# Designing an antibody against the DNA-binding protein KGY66_03395

Target, from a Thermoplasmatota archaeon (possibly one domain; its residues carry no prefix): MADEDELEELKKKKMQELKEKQGSEEVQEEAKQQMEAQKKAMLRKVMTPDARERLGRVRMARPQLAEQIESQIIALAQRGGTEGKIDDETLKKLLKKLSGQKKEINIKRR

Starting antibody Fv (heavy chain H: and light chain L:, each numbered sequentially): VH: QVKLVESGGGVVQPGRSLRLSCEASGFTSISDADHWVRQAPGKGLEWVAVIDGLLGHKYYADSVKGRFTISRDNSKNTVFMQMDSLRAEDTAVYYCHRDNIFPYSPEVYWGQGTLVTVSS VL: DIQMTQSPSTLSASVGDRVTITCRASQSINSYLAWYQQKAGKAPKLLIYKASSLQSGVPSRFSGSGSETDFTLTISSLQPDDVATYYCQQSRTVRLTFGQGTKVEIK

Predicted starting complex, target first:
């Protein structure tokens, strides 16, 4: 009799703990999705479609370079440092600068 | 590792122009942003202008907008400020200052400053 | 533009005293605040970045705290070498702004 009542209370407590854990994971996943959506929206706001398409191709071949460029564009945009949209020609120049900058660093360090 | 050296200061009459230069030695990154910051005698620091290394966008303090122009010559690793229609209140030490587009970066540099005196 | 209000304007203390300087932003700047030290005739020197991170080569008696709008620079034990003017600066926007400065003196 008492063992059945104790068992039932234990089941309720365990169910509550699982519900709370699941809710925390859902909140974390929703926050991550909102962050990614905000990142995409910022890039659409400050880049032309052709520039975003080129960045997508860079991401497929060189994902670390794409992430680096995205983080720099977003950092500047969040500080209010962008005017107009980054077009395809500007993105090409940025890609060239980053590649040259890495070569220059390696040469200096020998 | 980066060293900034300003030049071009001097004594001029109101309404005249001066051009300041800031030569950078060492490595230059597209993450760099170059500023001019001024300090009137006995006064605090006042931000004047910036040009960013990523997009080349330029911003100015309201007190100098339309009179001052910041620019950069990447081939010489040199930042300029053309100062037109100078006024007595522009009298200050002008510092070249380099920071980073990432606002939490410790990579900051200052030049020694160059004195601009605007007086009759 | 983001206004940075610094207090006090002048501070006089004895060697060994704990010194506290405050800085308030007119809007949230997250933790994108730097503290600078400037001695007469010299360029500003970075002490603290990201509100609380100590720059390399800066003595550990300097510390920073705060976030959003309210920030503090603390000198745990004032030394004669610390006589200078101190500035806070926000980097939340590309248009930097400085506090008006705090002149620190020894009694």
């Amino acid at each position: 009799m008492a063992d059945e009542d104790e068992l039932e209370e234990l089941k309720k407590k365990k169910m509550q703990e699982l519900k709370e854990k699941q809710g925390s994971e859902e909140v974390q996943e929703e926050a991550k999705q909102q962050m990614e959506a905000q990142k995409k929206a910022m890039l659409r706001k400050v880049m032309t479609p052709d520039a975003r398409e080129r960045l997508g191709r860079v991401r497929m071949a060189r994902p670390q370079l794409a992430e680096q460029i995205e983080s720099q564009i977003i950092a500047l945009a969040q500080r209010g440092g962008t005017e107009g949209k980054i077009d395809d020609e500007t993105l090409k120049k940025l890609l060239k600068k980053l590649s040259g900058q890495k070569k220059e660093i390696n040469i200096k360090r020998r | 590792q980066v060293k900034l050296v300003e030049s071009g200061g001097g004594v001029v009459q109101p309404g005249r122009s001066l051009r300041l230069s800031c030569e950078a030695s060492g490595f230059t990154s597209i993450s760099d942003a170059d500023h001019w910051v001024r300090q009137a005698p006995g006064k605090g620091l006042e931000w004047v202008a910036v040009i960013d290394g990523l997009l080349g966008h330029k911003y100015y303090a309201d007190s100098v907008k339309g009179r001052f122009t910041i620019s950069r010559d990447n081939s010489k690793n040199t930042v300029f400020m053309q100062m037109d229609s100078l006024r007595a209140e522009d009298t200050a030490v002008y510092y070249c200052h380099r920071d980073n587009i990432f606002p939490y970066s410790p990579e900051v540099y200052w030049g020694q400053g160059t004195l601009v005196t605007v007086s009759s | 533009d983001i206004q940075m209000t610094q207090s006090p304007s002048t501070l006089s203390a004895s060697v060994g005293d704990r010194v506290t300087i405050t800085c308030r932003a007119s809007q949230s700047i997250n933790s994108y605040l730097a503290w600078y030290q400037q001695k007469a005739g010299k360029a500003p020197k970075l002490l603290i970045y990201k509100a609380s991170s100590l720059q390399s080569g800066v003595p550990s008696r300097f510390s920073g705290s705060g976030s959003e709008t309210d920030f503090t620079l603390t000198i745990s034990s004032l030394q004669p070498d610390d006589v200078a003017t101190y500035y806070c600066q926000q980097s939340r926007t590309v248009r930097l702004t400085f506090g008006q400065g705090t002149k620190v003196e020894i009694k």

All structures and binding outcomes here are computed, and none has been measured.

## Candidate 1

Q: H:Ile101 in CDR-H3 packs against Gln72 and Leu76, its backbone hydrogen-bonding to Arg79. L:Arg92 in CDR-L3 hydrogen-bonds to the Gln78 backbone. Is H:I101T + L:R92F bad news for binding?

A: Yes, predicted binding suffers greatly, and no reliable pose emerges. Threonine offers less hydrophobic surface and phenylalanine's ring cannot replace arginine's hydrogen bond, so either could be responsible. The starting design remains the baseline.

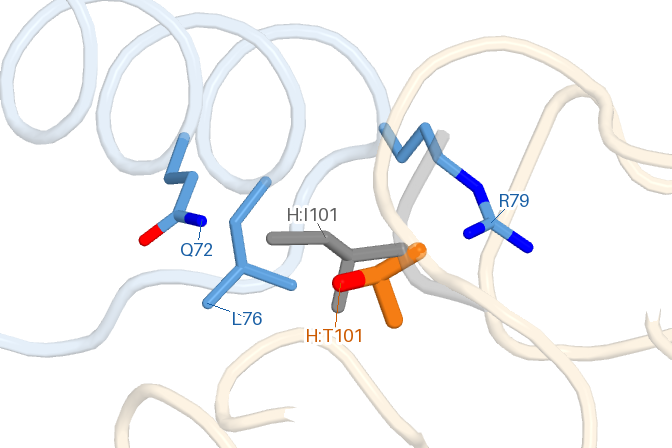
H:I101T overlaid on the baseline pose near Gln72, Leu76 and Arg79, with the old side chain gray, the new orange and target residues blue. The close-ups each come from a single predicted structure, whose polar contacts are dashed; the discussion ignores those that don't recur across predictions.

## Candidate 2

Q: H:Leu54 in CDR-H2 rests against Gln72, Ile73, Leu76 and Leu94, while L:Arg92 holds Gln78. Does H:L54V + L:R92K disrupt association?

A: Yes, predicted association is severely disrupted, leaving no dependable structure. Valine may be too short for this largely hydrophobic patch, and lysine keeps arginine's charge without its hydrogen-bonding geometry.

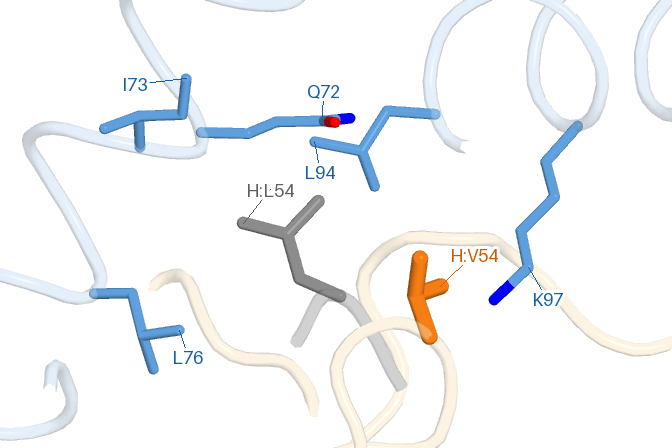
H:L54V overlaid on the baseline pose near Ile73, Leu76 and Leu94.

## Candidate 3

Q: H:Leu55 touches Leu76, Thr82 and Ile86, and L:Arg92 bonds to Gln78. Might H:L55I + L:R92Q make a weaker binder?

A: Yes, much weaker in the prediction, with no settled pose. Isoleucine branches closer to the backbone, and glutamine is shorter than arginine and uncharged; either might spoil the fit.

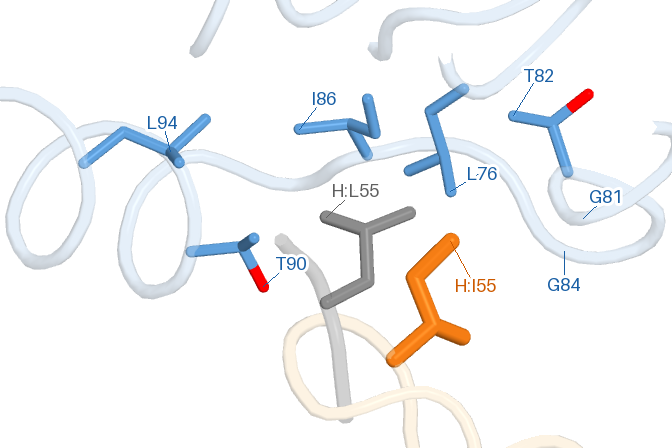
H:L55I near Leu76, Thr82 and Ile86.

## Candidate 4

Q: In CDR-H1, H:Phe27 packs on Gln101, H:Ser29 grazes it, and H:Ile30 meets Gln72 and Leu98. L:Val94 lies against Arg79 and Gly81, sharing a backbone hydrogen bond with Arg79. Will the target be bound less tightly after H:F27Y + H:S29Y + H:I30P + L:V94T?

A: Yes, far less tightly, as modelled. The pose is uncertain, though proline could distort the loop and threonine adds polarity at a packing site.

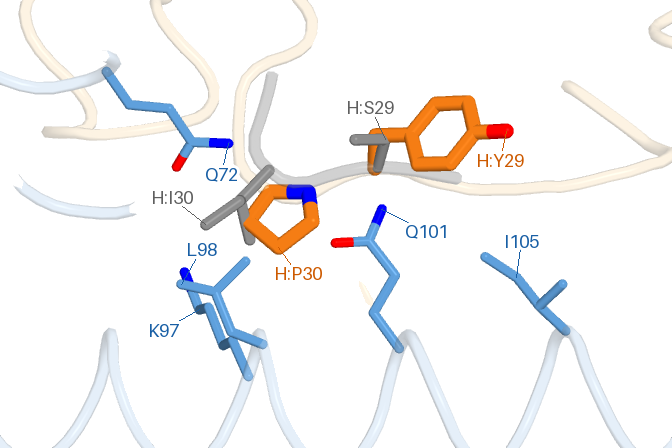
H:I30P and H:S29Y overlaid on the baseline pose near Gln72, Leu98 and Gln101.

## Candidate 5

Q: H:Gly26 has no steady contact, H:Thr28 brushes Gln101, and H:Leu55 touches Leu76, Thr82 and Ile86. H:Tyr59 packs on Gly81 and Glu83 and hydrogen-bonds to the Gly81 backbone. Should H:G26L + H:T28H + H:L55Y + H:Y59W strengthen or weaken binding?

A: It is predicted to weaken it sharply, without a credible pose. Tryptophan lacks tyrosine's hydroxyl, so the Gly81 bond may be lost, but any of these larger residues could contribute.

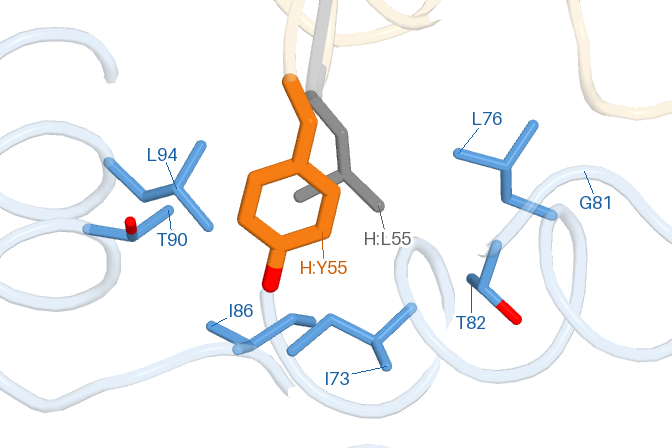
H:L55Y overlaid on the baseline pose near Leu76, Thr82 and Ile86.

## Candidate 6

Q: H:His57 packs on Thr82 and Glu83 and bonds to the Gly81 and Glu83 backbones. H:Thr28 brushes Gln101, H:Leu54 covers the Leu76 patch, and L:Arg92 holds Gln78. Consider H:T28F + H:L54I + H:H57R + L:R92K. Does it raise, lower or preserve binding?

A: It lowers predicted binding steeply, and the antibody finds no clear placement. Three well-engaged residues change together, so the cause cannot be assigned.

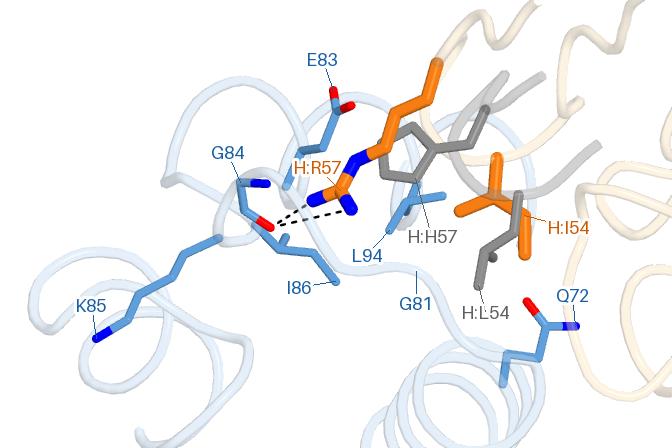
H:H57R and H:L54I near Gln72, Gly81, Glu83 and Leu94.

## Candidate 7

Q: H:Leu54 sits on the Leu76 patch, and the L:Ser91 backbone bonds to Arg79. Is H:L54V + L:S91G bad news?

A: Yes, computed binding drops heavily, with no trustworthy pose. Glycine can still make backbone bonds but may loosen the loop, while valine again shortens H:54.

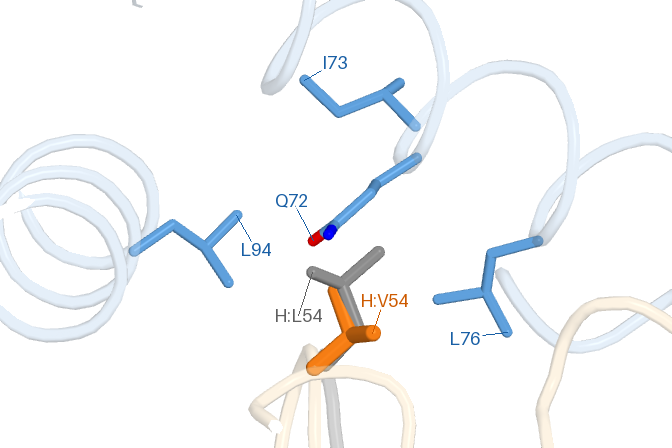
H:L54V near Gln72, Ile73, Leu76 and Leu94.

## Candidate 8

Q: H:Thr28 brushes Gln101, H:Asp52 grazes Leu76, H:His57 bonds to Gly81 and Glu83, and H:Val108 has no steady contact. Does H:T28F + H:D52F + H:H57F + H:V108T disrupt association?

A: No, predicted association is promoted, and this becomes the baseline. The pose shifts: H:Phe52 packs on Leu76, and H:Phe57 on Leu76 and Ile86. H:Leu54 leaves Leu94, H:Leu55 leaves Leu76 and Thr82, and H:Phe28 and H:Thr108 make no lasting contact. Covering hydrophobic residues with two rings plausibly outweighs histidine's lost hydrogen bonds, though no change is tested alone.

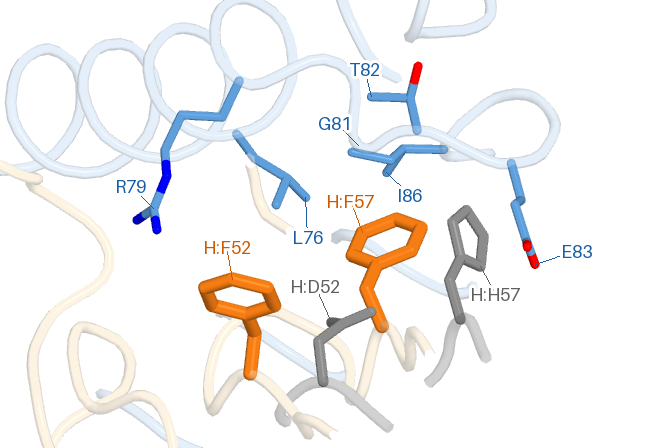
H:H57F and H:D52F near Leu76, Gly81, Glu83 and Ile86.

## Candidate 9

Q: H:Phe28 has no steady partner, and L:Arg92 still bonds to Gln78. Could H:F28H + L:R92W make a weaker binder?

A: Yes, a far weaker one by prediction, with its pose unresolved. Suspicion falls on losing L:Arg92: every candidate replacing it so far fares badly, although always alongside other changes.

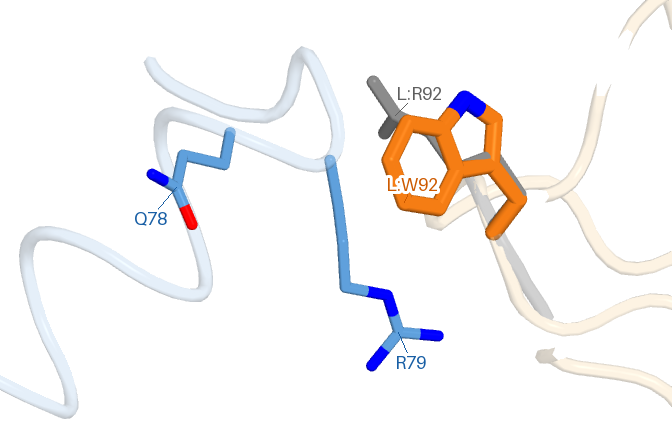
L:R92W overlaid on the baseline pose near Gln78 and Arg79.

## Candidate 10

Q: H:Ile30 now only skims Gln72, and H:Gly53 makes no steady contact. Will the target be bound less tightly after H:I30F + H:G53F?

A: No, more tightly in the model, and both changes enter the baseline. H:Phe30 packs on Gln68 and Ile105, and its backbone bonds to Gln72. H:Phe27 gains Arg109 and H:Phe57 gains Thr90. The ring at H:30 probably reaches surface that isoleucine misses; H:Phe53 stays off the target but might reshape its loop.

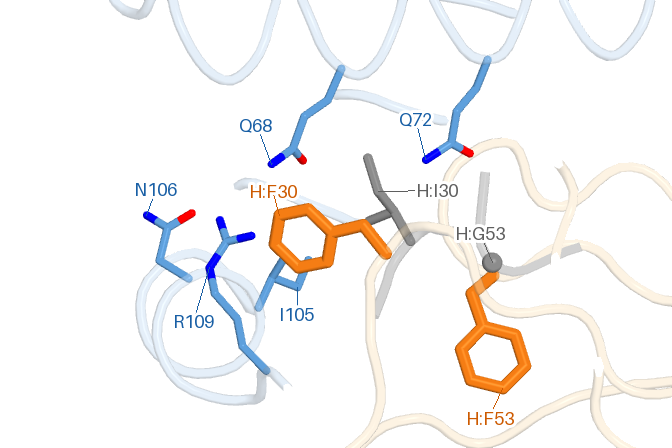
H:I30F and H:G53F near Gln68, Gln72 and Ile105, with the old binder overlaid on the new pose.

## Candidate 11

Q: H:Leu54 now nestles among Gln68, Ile69, Gln72 and Leu98, while L:Val94 holds Arg79 and Gly81. Should H:L54I + L:V94Q strengthen or weaken binding?

A: It is predicted to weaken it greatly, and no convincing pose remains. Isoleucine matches leucine's size, so shape may matter at H:54; polar glutamine could equally disturb the packing at L:94.

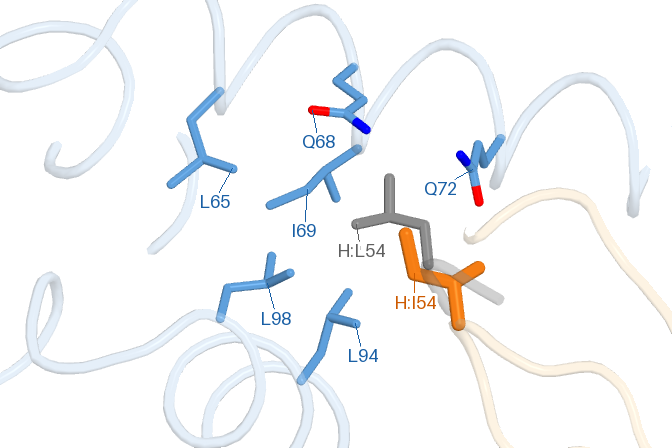
H:L54I near Gln68, Ile69, Gln72 and Leu98.

## Candidate 12

Q: In CDR-H3, H:Phe102 lies against Ser71, Gln72 and Ala75, while H:Tyr104 has no steady contact. Consider H:F102Y + H:Y104R. Does it raise, lower or preserve binding?

A: It raises predicted binding and becomes the baseline. H:Tyr102 keeps Ala75 and hydrogen-bonds to Ser71, though it stops packing on Gln72. The H:Phe27–Arg109 and H:Pro103–Arg79 contacts also fade. The added hydroxyl likely suits this polar spot, but H:Arg104, without steady contact, could help indirectly.

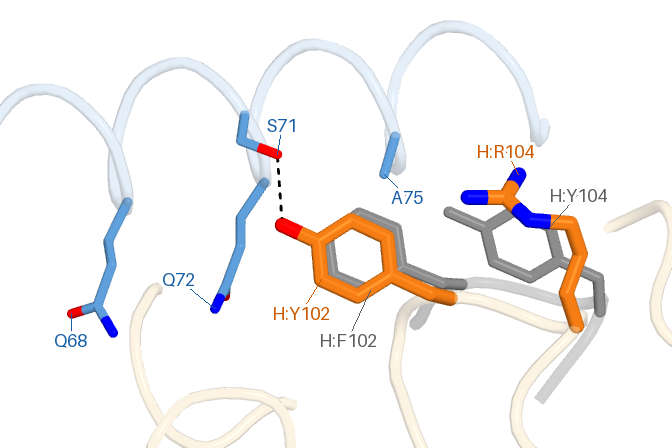
H:F102Y and H:Y104R near Ser71, Gln72 and Ala75.

## Candidate 13

Q: H:Gly26 is off the target, H:Phe52 covers Leu76, H:Tyr102 engages Ser71 and Ala75, and L:Arg92 holds Gln78. Is H:G26K + H:F52E + H:Y102S + L:R92E bad news?

A: Yes, predicted binding suffers badly, with no reliable placement. Plausible causes include a charge beside Leu76, a serine too short to replace tyrosine, and a glutamate unable to donate arginine's hydrogen bond.

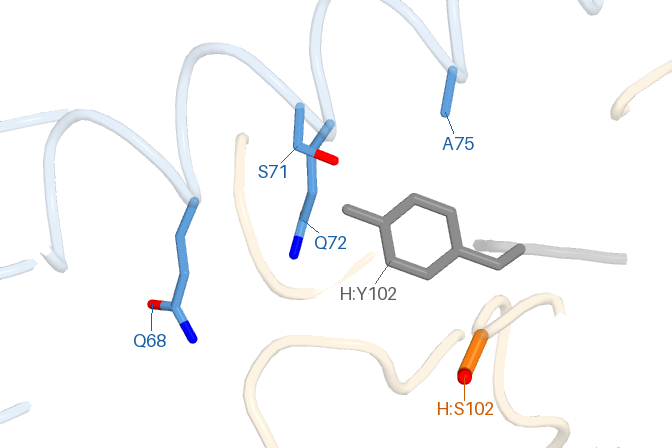
H:Y102S overlaid on the baseline pose near Ser71 and Ala75.

## Candidate 14

Q: H:Phe57 covers Leu76, Ile86 and Thr90. H:Ile101 packs on Gln72, Ala75 and Leu76 and bonds to Arg79 through its backbone. Does H:F57R + H:I101V disrupt association?

A: Yes, severely in the prediction, and the pose is indeterminate. Arginine probably suits this hydrophobic surface poorly, and valine, like threonine earlier, may underfill H:101.

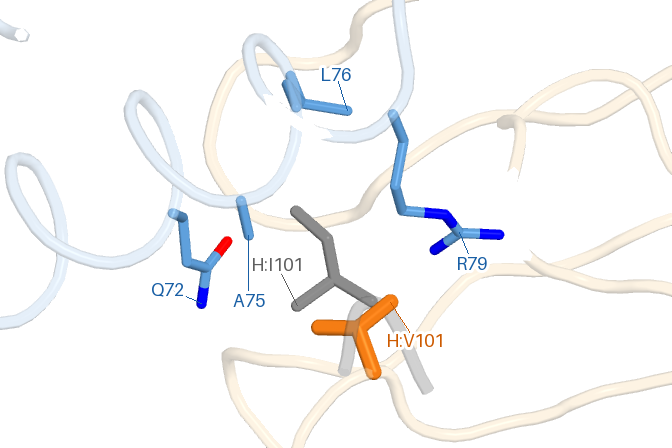
H:I101V overlaid on the baseline pose near Gln72, Ala75 and Leu76.

## Candidate 15

Q: H:Gly26 is off the target, and H:Leu55 now meets Gln72, Ile73 and Leu94. H:Tyr59 packs on Leu76 and Gly81, bonding to the latter, and H:Pro103 skims Arg79. Might H:G26Y + H:L55F + H:Y59A + H:P103A make a weaker binder?

A: Yes, it is predicted to be weaker. In a shifted pose, H:Phe55 reaches Ile73, Ile86, Thr90, Leu91 and Leu94, and H:Ala103 packs on Arg79, but H:Tyr26 and H:Ala59 make no steady contact. H:Phe30 trades its Gln72 bond for packing, and H:Leu54 leaves Gln68 and Ile69. The extra packing apparently cannot repay these losses.

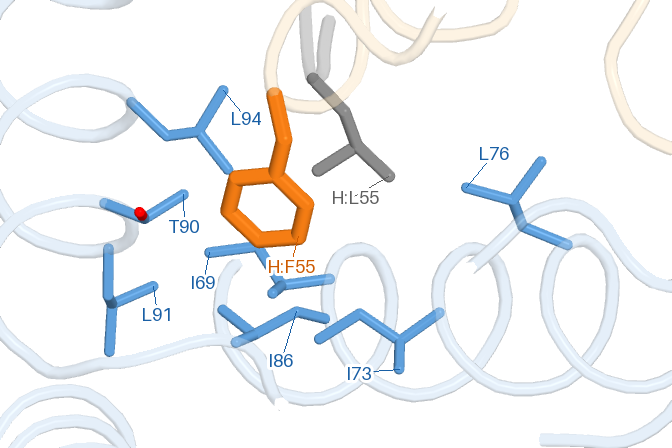
H:L55F near Ile73, Ile86, Leu91 and Leu94.

## Candidate 16

Q: H:Leu54 fills the site by Ile69 and Leu98, and H:Ile101 the one by Ala75 and Leu76. Will the target be bound less tightly after H:L54V + H:I101V?

A: Yes, far less tightly as computed, with no dependable pose. Each change removes just one carbon, suggesting that at least one site needs a close fit.

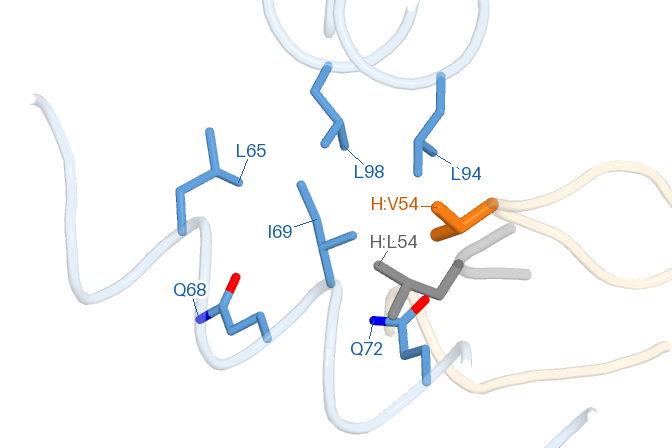
H:L54V near Gln68, Ile69, Gln72 and Leu98.

## Candidate 17

Q: H:Phe27 has no steady contact, H:Phe52 covers Leu76, H:Leu54 sits by Ile69 and Leu98, and H:Tyr59 holds Leu76 and Gly81. Should H:F27P + H:F52I + H:L54I + H:Y59K strengthen or weaken binding?

A: It is predicted to weaken it greatly. The pose shifts, with H:Pro27 off the target, H:Ile52 on Leu76 and Gly81, and H:Ile54 on Gln72 and Leu94. H:Lys59 touches Gly81 but bonds to the Thr82 backbone instead. H:Phe30 loses its Gln72 bond and meets Lys97, while H:Leu55 swaps Gln72 and Ile73 for Ile86 and Thr90. The loops probably fit less well in this arrangement.

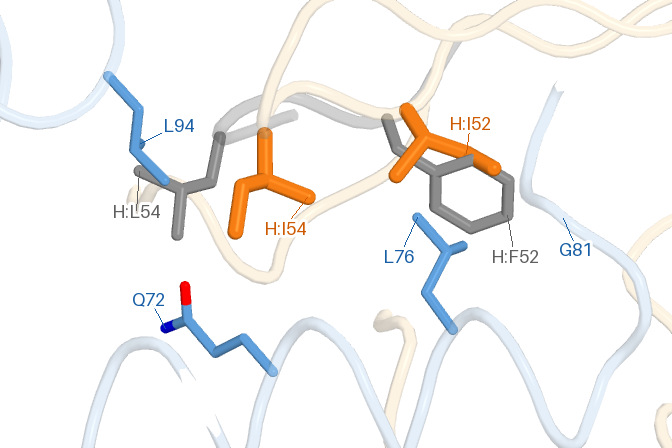
H:L54I and H:F52I near Gln72, Leu76 and Leu94, with the old binder overlaid on the new pose.

## What the target wants

Candidate 12 is the best design, with a confidently modelled interface and far better predicted binding than the start. It carries H:T28F + H:I30F + H:D52F + H:G53F + H:H57F + H:F102Y + H:Y104R + H:V108T.

Final sequence: VH: QVKLVESGGGVVQPGRSLRLSCEASGFFSFSDADHWVRQAPGKGLEWVAVIFFLLGFKYYADSVKGRFTISRDNSKNTVFMQMDSLRAEDTAVYYCHRDNIYPRSPETYWGQGTLVTVSS VL: DIQMTQSPSTLSASVGDRVTITCRASQSINSYLAWYQQKAGKAPKLLIYKASSLQSGVPSRFSGSGSETDFTLTISSLQPDDVATYYCQQSRTVRLTFGQGTKVEIK

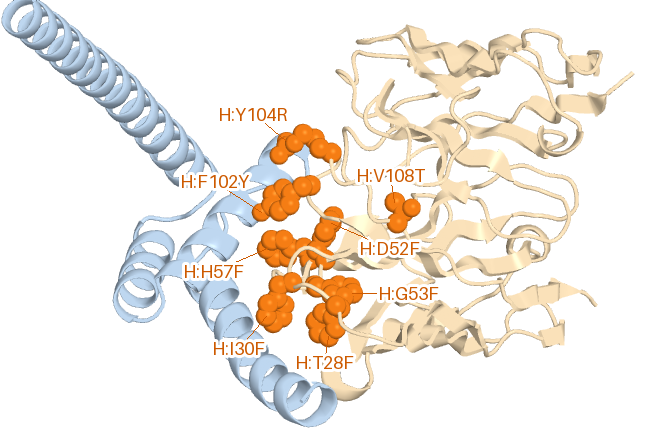
The final complex, with the target pale blue, the binder pale orange and changed side chains as orange spheres.

The predictions favor hydrophobic cover for the target's helices: phenylalanines at H:52 and H:57 over Leu76, leucines at H:54 and H:55 against Ile69, Ile73, Leu94 and Leu98, and isoleucine at H:101. In the final model, H:Phe28 and H:Phe30 both reach Ile105, while framework H:Asn74 and H:Ser75 meet Gln101 and Glu104.

They also favor well-placed hydrogen bonds: tyrosines at H:59 and H:102 for Gly81 and Ser71, arginine at L:92 for Gln78, and the backbones of H:101, L:91, L:93 and L:94 around Arg79.

They disfavor valine or isoleucine at H:54, smaller residues at H:101, charges at H:52 or H:57, polar residues at L:94, and replacing H:Tyr59 or L:Arg92. Because every candidate combines changes, these preferences remain inferences.